Side-chain changes in a minibinder against a Streptomyces transcriptional regulator

The starting design was a helical minibinder of 79 residues, modelled with its first two helices lying against a winged helix-turn-helix transcriptional regulator from Streptomyces.

Starting binder: SEREEKEEEYRERLESIRFNADDPPYVLRQFTFMAKRYGKGNPEAIRELYDEVMEILEEAGAEEDDMEEITKLYLKFIQ

Target: MTDLTQVFMDLVRYETRLYNALGERLRAEHGLTMGQFEFLRIIDSRDACRVNDLAEEAAITVGATSKAVDRLEAAGWVVRRPNPSNRRSSLLELTPDGGTLLAAATPTFEDGLRSWLAEPLTSGSLERLASTVALLRRTLEDASAGMPAG

Here is the predicted structure of the unmutated complex.
């Protein structure tokens, strides 16, 4: 029988180490934290990105998100633009420098994933892992399991 | 043992916070996770976690505003 507690503990510890390994490279090669990289990715991926959208994706408060955006703005990577649909929120966009940085950092992130997620596995094992993790994530989402109670 | 593994996980995640002290969104998410997993509604356990995280952030030179966000989150957990 598979030891389910051990599977869970391995997932937790793997995620922690992977996050750190990717962050080490992003810091060393681009001066970016993982959080900054993720924010740039999310902003780039949306046609209309608000601070609230970013906060929801990041699972943190709007206030904390706004502070992180201020730092990205001060670095010259992000701008806030007026939202014609709602004057109480701004739209977020990458600057040309922010877009160039994201484009340069993405290969670093993907290479890290290749090194620590793909290379240890056969292609068949990687495909099975991908489908299995997606199924497990969808199962929790469909049941609304793990949502904060308050 | 399961207790030993959970203690090792706890320490490893605190070190991850130390490594990522310049990534406030990550620190906030990790504090939330750890408060739920290790605190389980026990105010004393959550306070010990809070004290350790604040010490880590102070040693790392985290900005006062970022440390205040952790304090706000802690206060919500112990209400």
């Amino acid at each position: 029988m598979t030891d389910l507690t051990q599977v869970f503990m391995d997932l937790v510890r793997y995620e922690t180490r992977l996050y750190n390994a990717l962050g080490e490279r992003l810091r060393a090669e681009h001066g970016l934290t993982m959080g900054q990289f993720e924010f740039l990715r999310i902003i780039d991926s949306r046609d209309a990105c608000r601070v609230n959208d970013l906060a929801e994706e990041a699972a943190i408060t709007v206030g904390a998100t706004s502070k992180a955006v201020d730092r990205l703005e001060a670095a010259g990577w992000v701008v806030r633009r007026p939202n014609p649909s709602n004057r109480r929120s701004s739209l977020l966009e990458l600057t040309p420098d922010g877009g160039t940085l994201l484009a340069a950092a993405t290969p670093t992130f993907e290479d890290g994933l290749r090194s620590w997620l793909a290379e240890p596995l056969t292609s068949g094992s990687l495909e099975r892992l991908a489908s299995t993790v997606a199924l497990l994530r969808r199962t929790l989402e469909d049941a609304s399991a793990g949502m904060p109670a308050g | 043992s399961e207790r030993e593994e959970k203690e090792e996980e706890y320490r490893e995640r605190l070190e991850s916070i130390r490594f990522n002290a310049d990534d406030p969104p990550y620190v906030l998410r990790q504090f939330t996770f750890m408060a739920k997993r290790y605190g389980k509604g026990n105010p004393e356990a959550i306070r010990e976690l809070y004290d350790e995280v604040m010490e880590i952030l102070e040693e790392a030179g985290a900005e006062e505003d970022d440390m205040e966000e952790i304090t706000k989150l802690y206060l919500k957990f112990i209400q």

The binder's first helix followed the target from T5 to E24. In the next loop, binder D22 paired with target R27, and binder D23 hydrogen-bonded to target Y19 and the G35 backbone. Binder P25 opened the second helix against target F39 and I60, while later acidic residues met target K67 and R71.

All structures and changes in binding were computed, and none was checked by experiment. Each trial made substitutions in the best binder so far, called the template.

The first trial, K6W, improved predicted binding. The lysine in the first helix had only grazed target M9, whereas tryptophan lay against both F8 and M9. Its broad ring probably covered this hydrophobic patch better. Binder E5 also gained a salt bridge to target R13, and W6 entered the template.

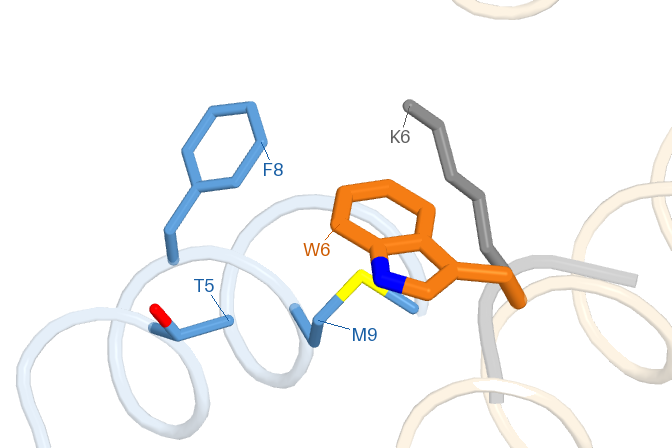
K6W beside target T5, F8 and M9, with the old side chain gray, the new one orange and target residues blue. Dashes in these pictures mark polar contacts in a single prediction; a bond that most other predictions lack is treated as absent in the text.

F33D, in the second helix, left predicted binding essentially unchanged. Neither phenylalanine nor aspartate held a consistent contact with the target, which may explain why such different chemistry was tolerated. The template kept F33.

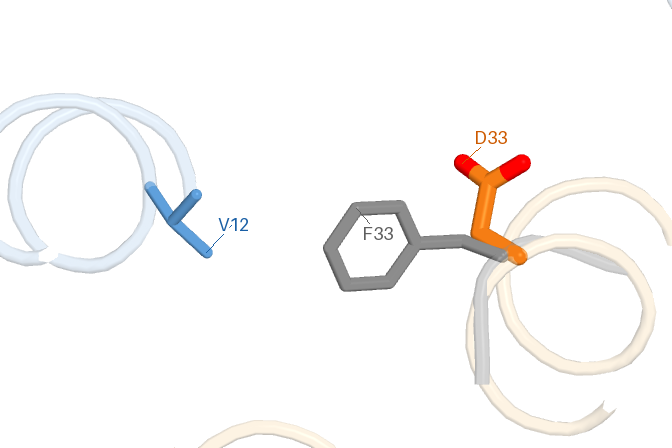
F33D near target V12.

The third trial combined R13N, F19Y, N20D and E63Q, and it underperformed badly in silico. The variant could not be placed reliably on the target and was dropped. In the template, binder N20 had hydrogen-bonded to target N20 and R27, and binder E63 had paired with target R71. Disturbing these links may have mattered, but no single substitution could be blamed.

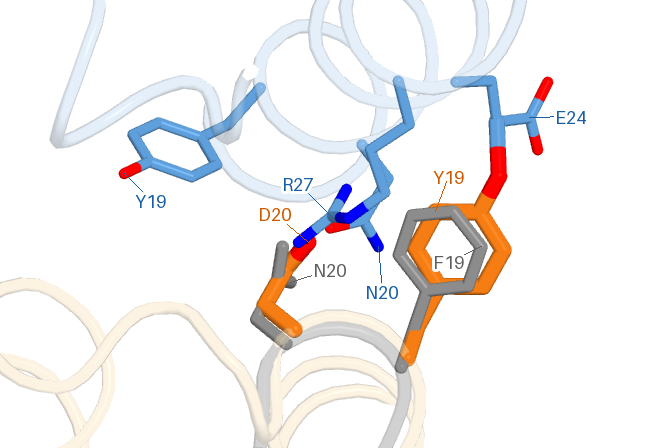
F19Y and N20D with target Y19, N20, E24 and R27.

R13Q alone was predicted to strengthen binding. The arginine had merely brushed target V12 and T16, while glutamine settled against T16 and hydrogen-bonded to it. A shorter, neutral side chain apparently fitted better here, even though binder E5 lost its salt bridge. Q13 was carried forward.

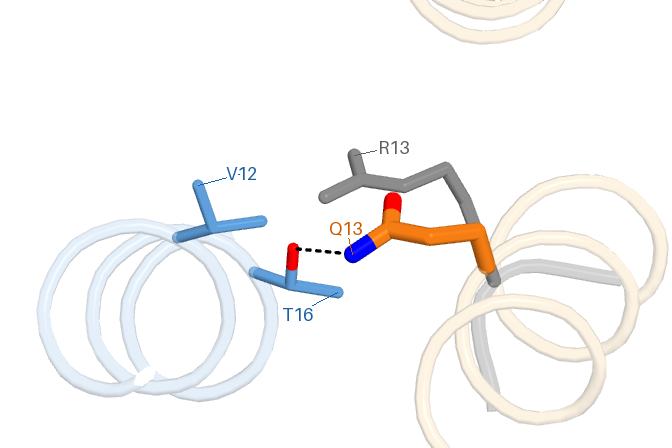
R13Q with target V12 and T16.

Next, E5A outperformed the template in silico and was adopted. Both side chains rested on target M9, so the contacts did not explain the gain. Alanine may have favored the first helix or removed an unhelpful charge beside the methionine.

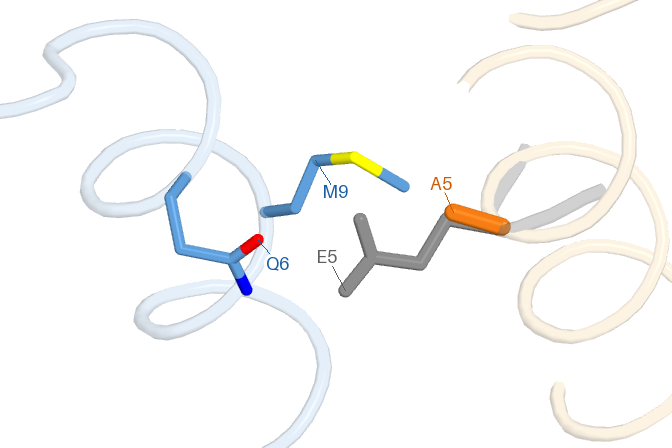
E5A beside target Q6 and M9.

The sixth trial brought E9L, F19Y, E63P and F77H together, and predicted binding improved. Leucine retained the glutamate's contacts with target V12 and R13, plausibly offering them a better nonpolar surface. Tyrosine stayed on target N20 but left E24, proline gave up the salt bridge to target R71, and binder position 77 had no lasting partner. Elsewhere, binder W6 reached target T5 and binder R29 bonded to the target A58 backbone, while binder Q13 lost target T16. All four substitutions joined the template, their separate contributions unresolved.

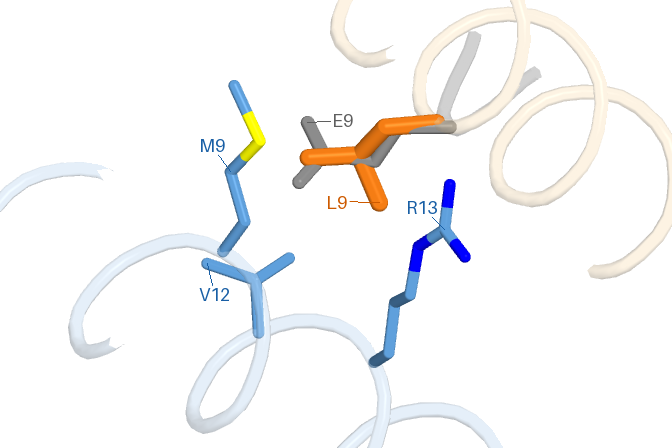
E9L with target M9, V12 and R13.

With L9G, D22A, D23E and D65E, predicted binding was sharply reduced, and the template stood. No dependable arrangement of the complex emerged. Glycine removed the side chain that had covered target V12 and R13, and alanine removed the charge facing target R27. The two glutamates lengthened side chains that had met target Y19, G35 and K67. Any of these changes could have contributed.

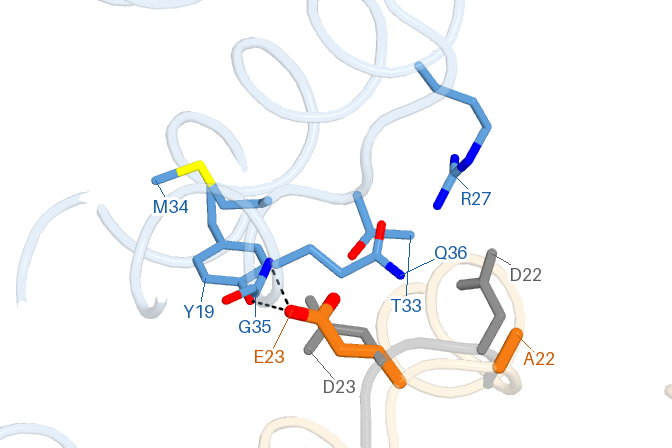
D23E and D22A with target Y19, R27, T33 and G35.

T32H made no appreciable difference to predicted binding and was not retained. Threonine on the second helix had no regular partner, and histidine only skimmed target P148, apparently too lightly to matter in this template.

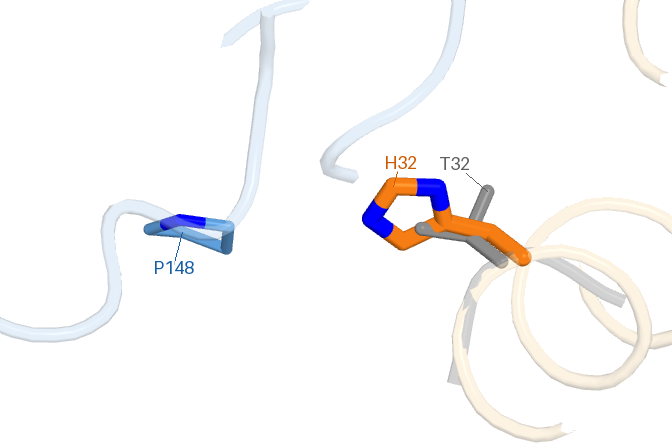
T32H near target P148.

The ninth trial, L9F, S16V, D23G and L28F, was predicted to weaken binding greatly. The phenylalanines did find partners, binder F9 adding target M9 and binder F28 leaning on target I60 and A64. However, valine lost the serine's hydrogen bond to target N20, glycine lost the aspartate's bonds to target Y19 and G35, and binder N20 let go of target R27. Extra hydrophobic contact seemingly could not replace this polar network, and the set was discarded.

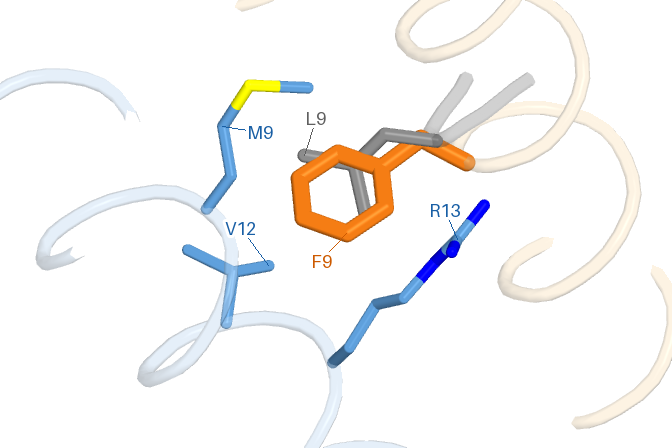
L9F with target M9, V12 and R13.

P25E underperformed in silico and was set aside. Glutamate touched target F39 and I60 as proline had, while binder R37 lost contact with target F8. The likely costs were a charge against a hydrophobic surface and the loss of proline's rigidity at the start of the second helix.

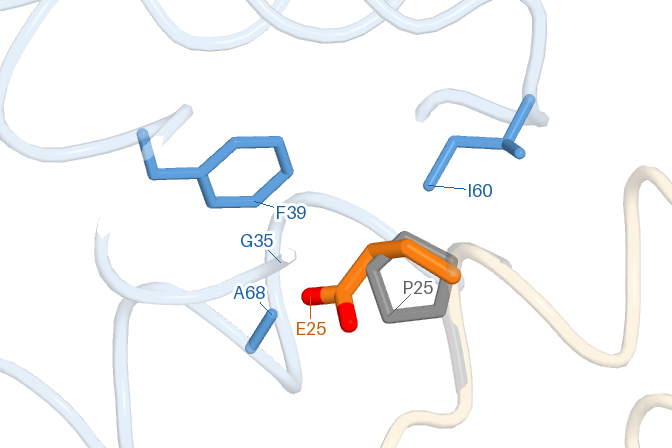
P25E with target G35, F39, I60 and A68.

When S16A, P25E, Q30K and D51E came together, predicted binding was greatly reduced. Lysine gained a salt bridge to target E15, and binder position 51 remained uninvolved. Alanine, though, could not keep the hydrogen bond to target N20, which may have compounded the cost of glutamate against target F39 and I60. None was kept.

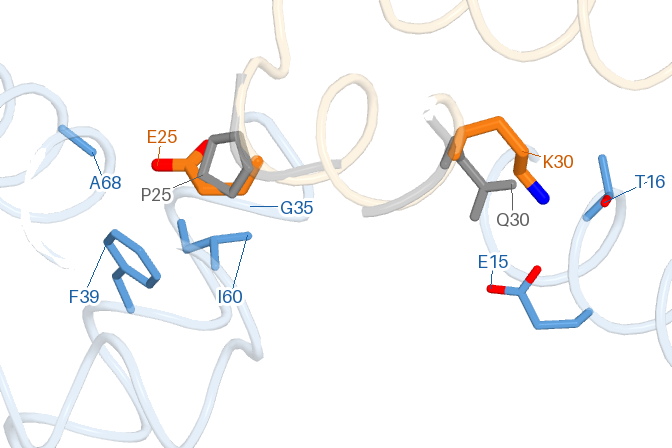
P25E and Q30K with target E15, T16, F39 and I60.

E44A performed on a par with the template in silico and was not adopted. This third-helix position engaged the target with neither side chain, consistent with the lack of effect.

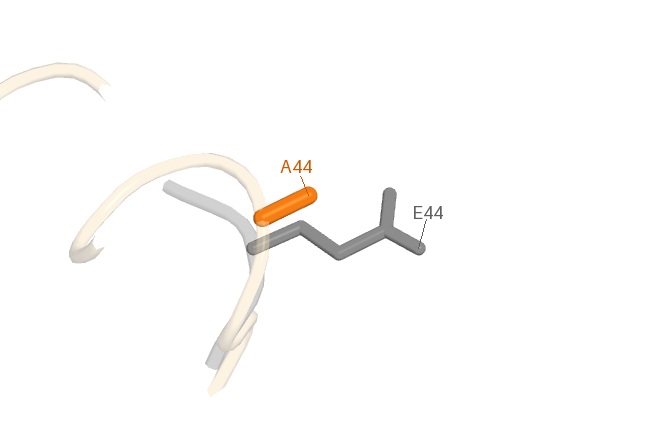
E44A, with no target residue near enough to be drawn.

Q30K by itself left predicted binding about the same. Where glutamine had no stable partner, lysine formed a salt bridge to target E15 and a hydrogen bond to T16. Binder Q13 and F33 regained target T16 and V12, respectively, but binder R37 lost target F8. The cost of taking charged groups out of water may have offset the new bonds. The template kept Q30.

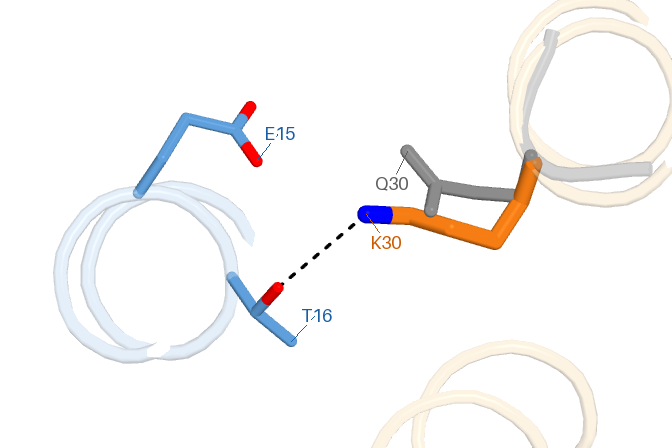
Q30K with target E15 and T16.

The fourteenth trial, S16T, D22I, P25I and L28I, underperformed by a wide margin in silico. Threonine lay against target T16 instead of bonding to N20, and binder I22 touched target T33 in place of the salt bridge to R27. Binder I25 spread across target G35, F39, I60 and A68, and binder I28 met target I60. Again, broader nonpolar contact appeared not to compensate for lost polar links, and the template stayed.

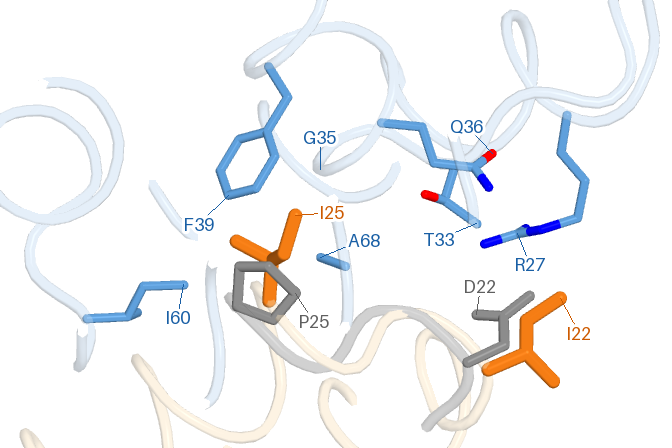
P25I and D22I with target R27, T33, F39 and I60.

R18K, T32H, R37L and G61K together improved predicted binding and became part of the template. Histidine now hydrogen-bonded to the backbone of target M147 and nestled against P148 and A149. Leucine kept the arginine's contact with target F8 but not V12, while binder F33 came to rest on both. Neither lysine engaged the target steadily. Since T32H alone had been neutral, the gain seemed to need its companions, perhaps through a closer hydrophobic fit along the second helix.

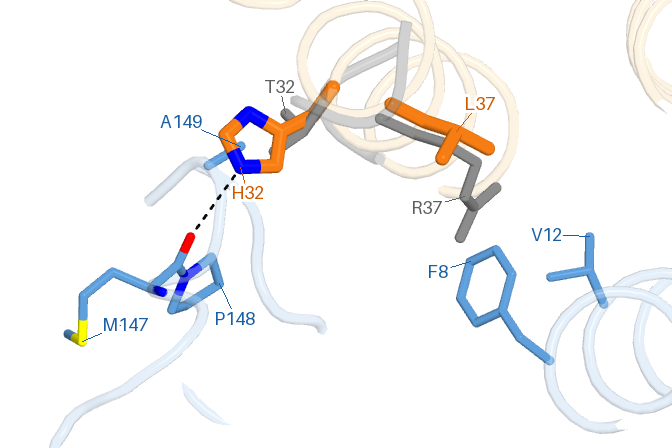
T32H and R37L with target F8, V12, M147, P148 and A149.

The combination of W6R, Y19Q, P25E and H32T was predicted to weaken binding severely. Arginine kept target M9 but lost the tryptophan's contacts with T5 and F8, and threonine released target M147 through A149. Glutamate once more put a charge against target F39 and I60. The glutamine's new hydrogen bond to target N20 was apparently too little compensation, and the variant was dropped.

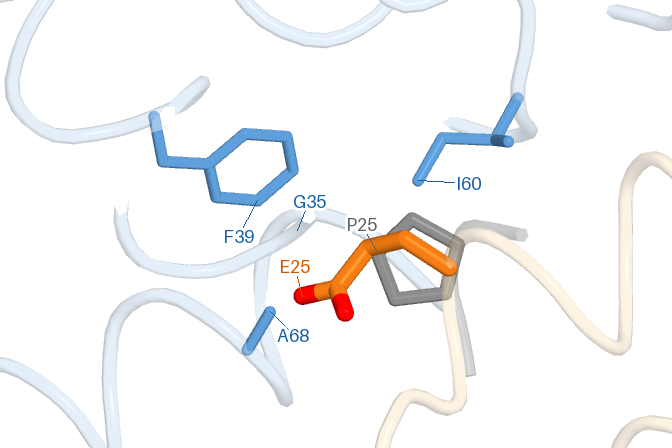
P25E beside target G35, F39, I60 and A68.

L9W, Y19Q, D23Y and R29Y greatly reduced predicted binding and were not kept. The complex was too uncertain for new contacts to be read. The tyrosines replaced binder D23, with its loop hydrogen bonds, and binder R29, which had held target E38 and the A58 backbone. Lost polar links and crowding by large rings were both plausible causes.

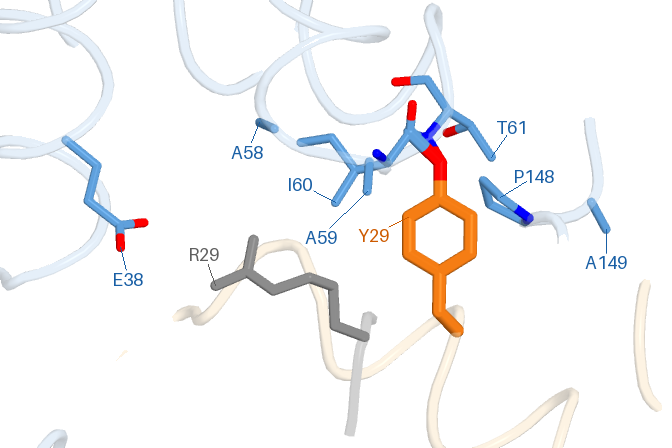
R29Y with target E38, A58, A59 and I60.

The best design was therefore that of the fifteenth trial, which far outperformed the start in silico and had a confidently modelled interface. It carried E5A, K6W, E9L, R13Q, R18K, F19Y, T32H, R37L, G61K, E63P and F77H.

Final binder: SEREAWEELYREQLESIKYNADDPPYVLRQFHFMAKLYGKGNPEAIRELYDEVMEILEEAKAPEDDMEEITKLYLKHIQ

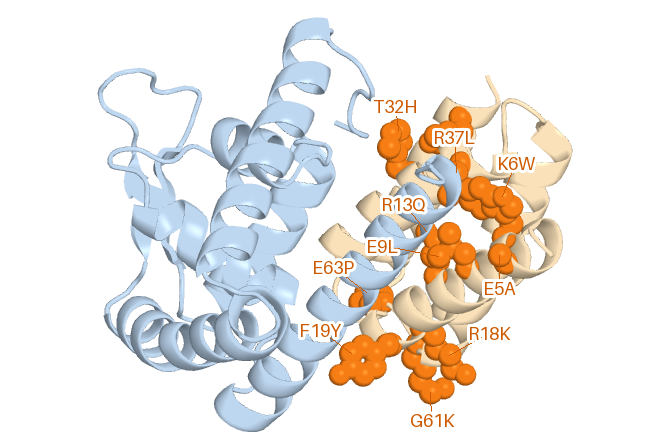
The whole final complex, with the target pale blue, the binder pale orange and side chains that differ from the start as orange spheres.

The predictions favored a binder that covered target F8, M9 and V12 with nonpolar side chains: a small alanine at binder position 5, a tryptophan at 6 and, on less direct evidence, L9, F33 and L37. Glutamine was preferred to arginine at binder position 13, and binder H32 engaged target M147 through A149 closely only alongside other substitutions.

They also favored keeping the polar center, with binder S16 and N20 bonding to target N20, binder D22 to target R27, binder D23 to target Y19 and G35, and binder R29 to target E38 and A58. These positions were changed only in groups, but every such group greatly reduced predicted binding. Proline at binder position 25 suited target F39 and I60. The things to avoid were a glutamate on that hydrophobic patch, trading the central polar bonds for bulk, and assuming that an added salt bridge meant stronger predicted binding.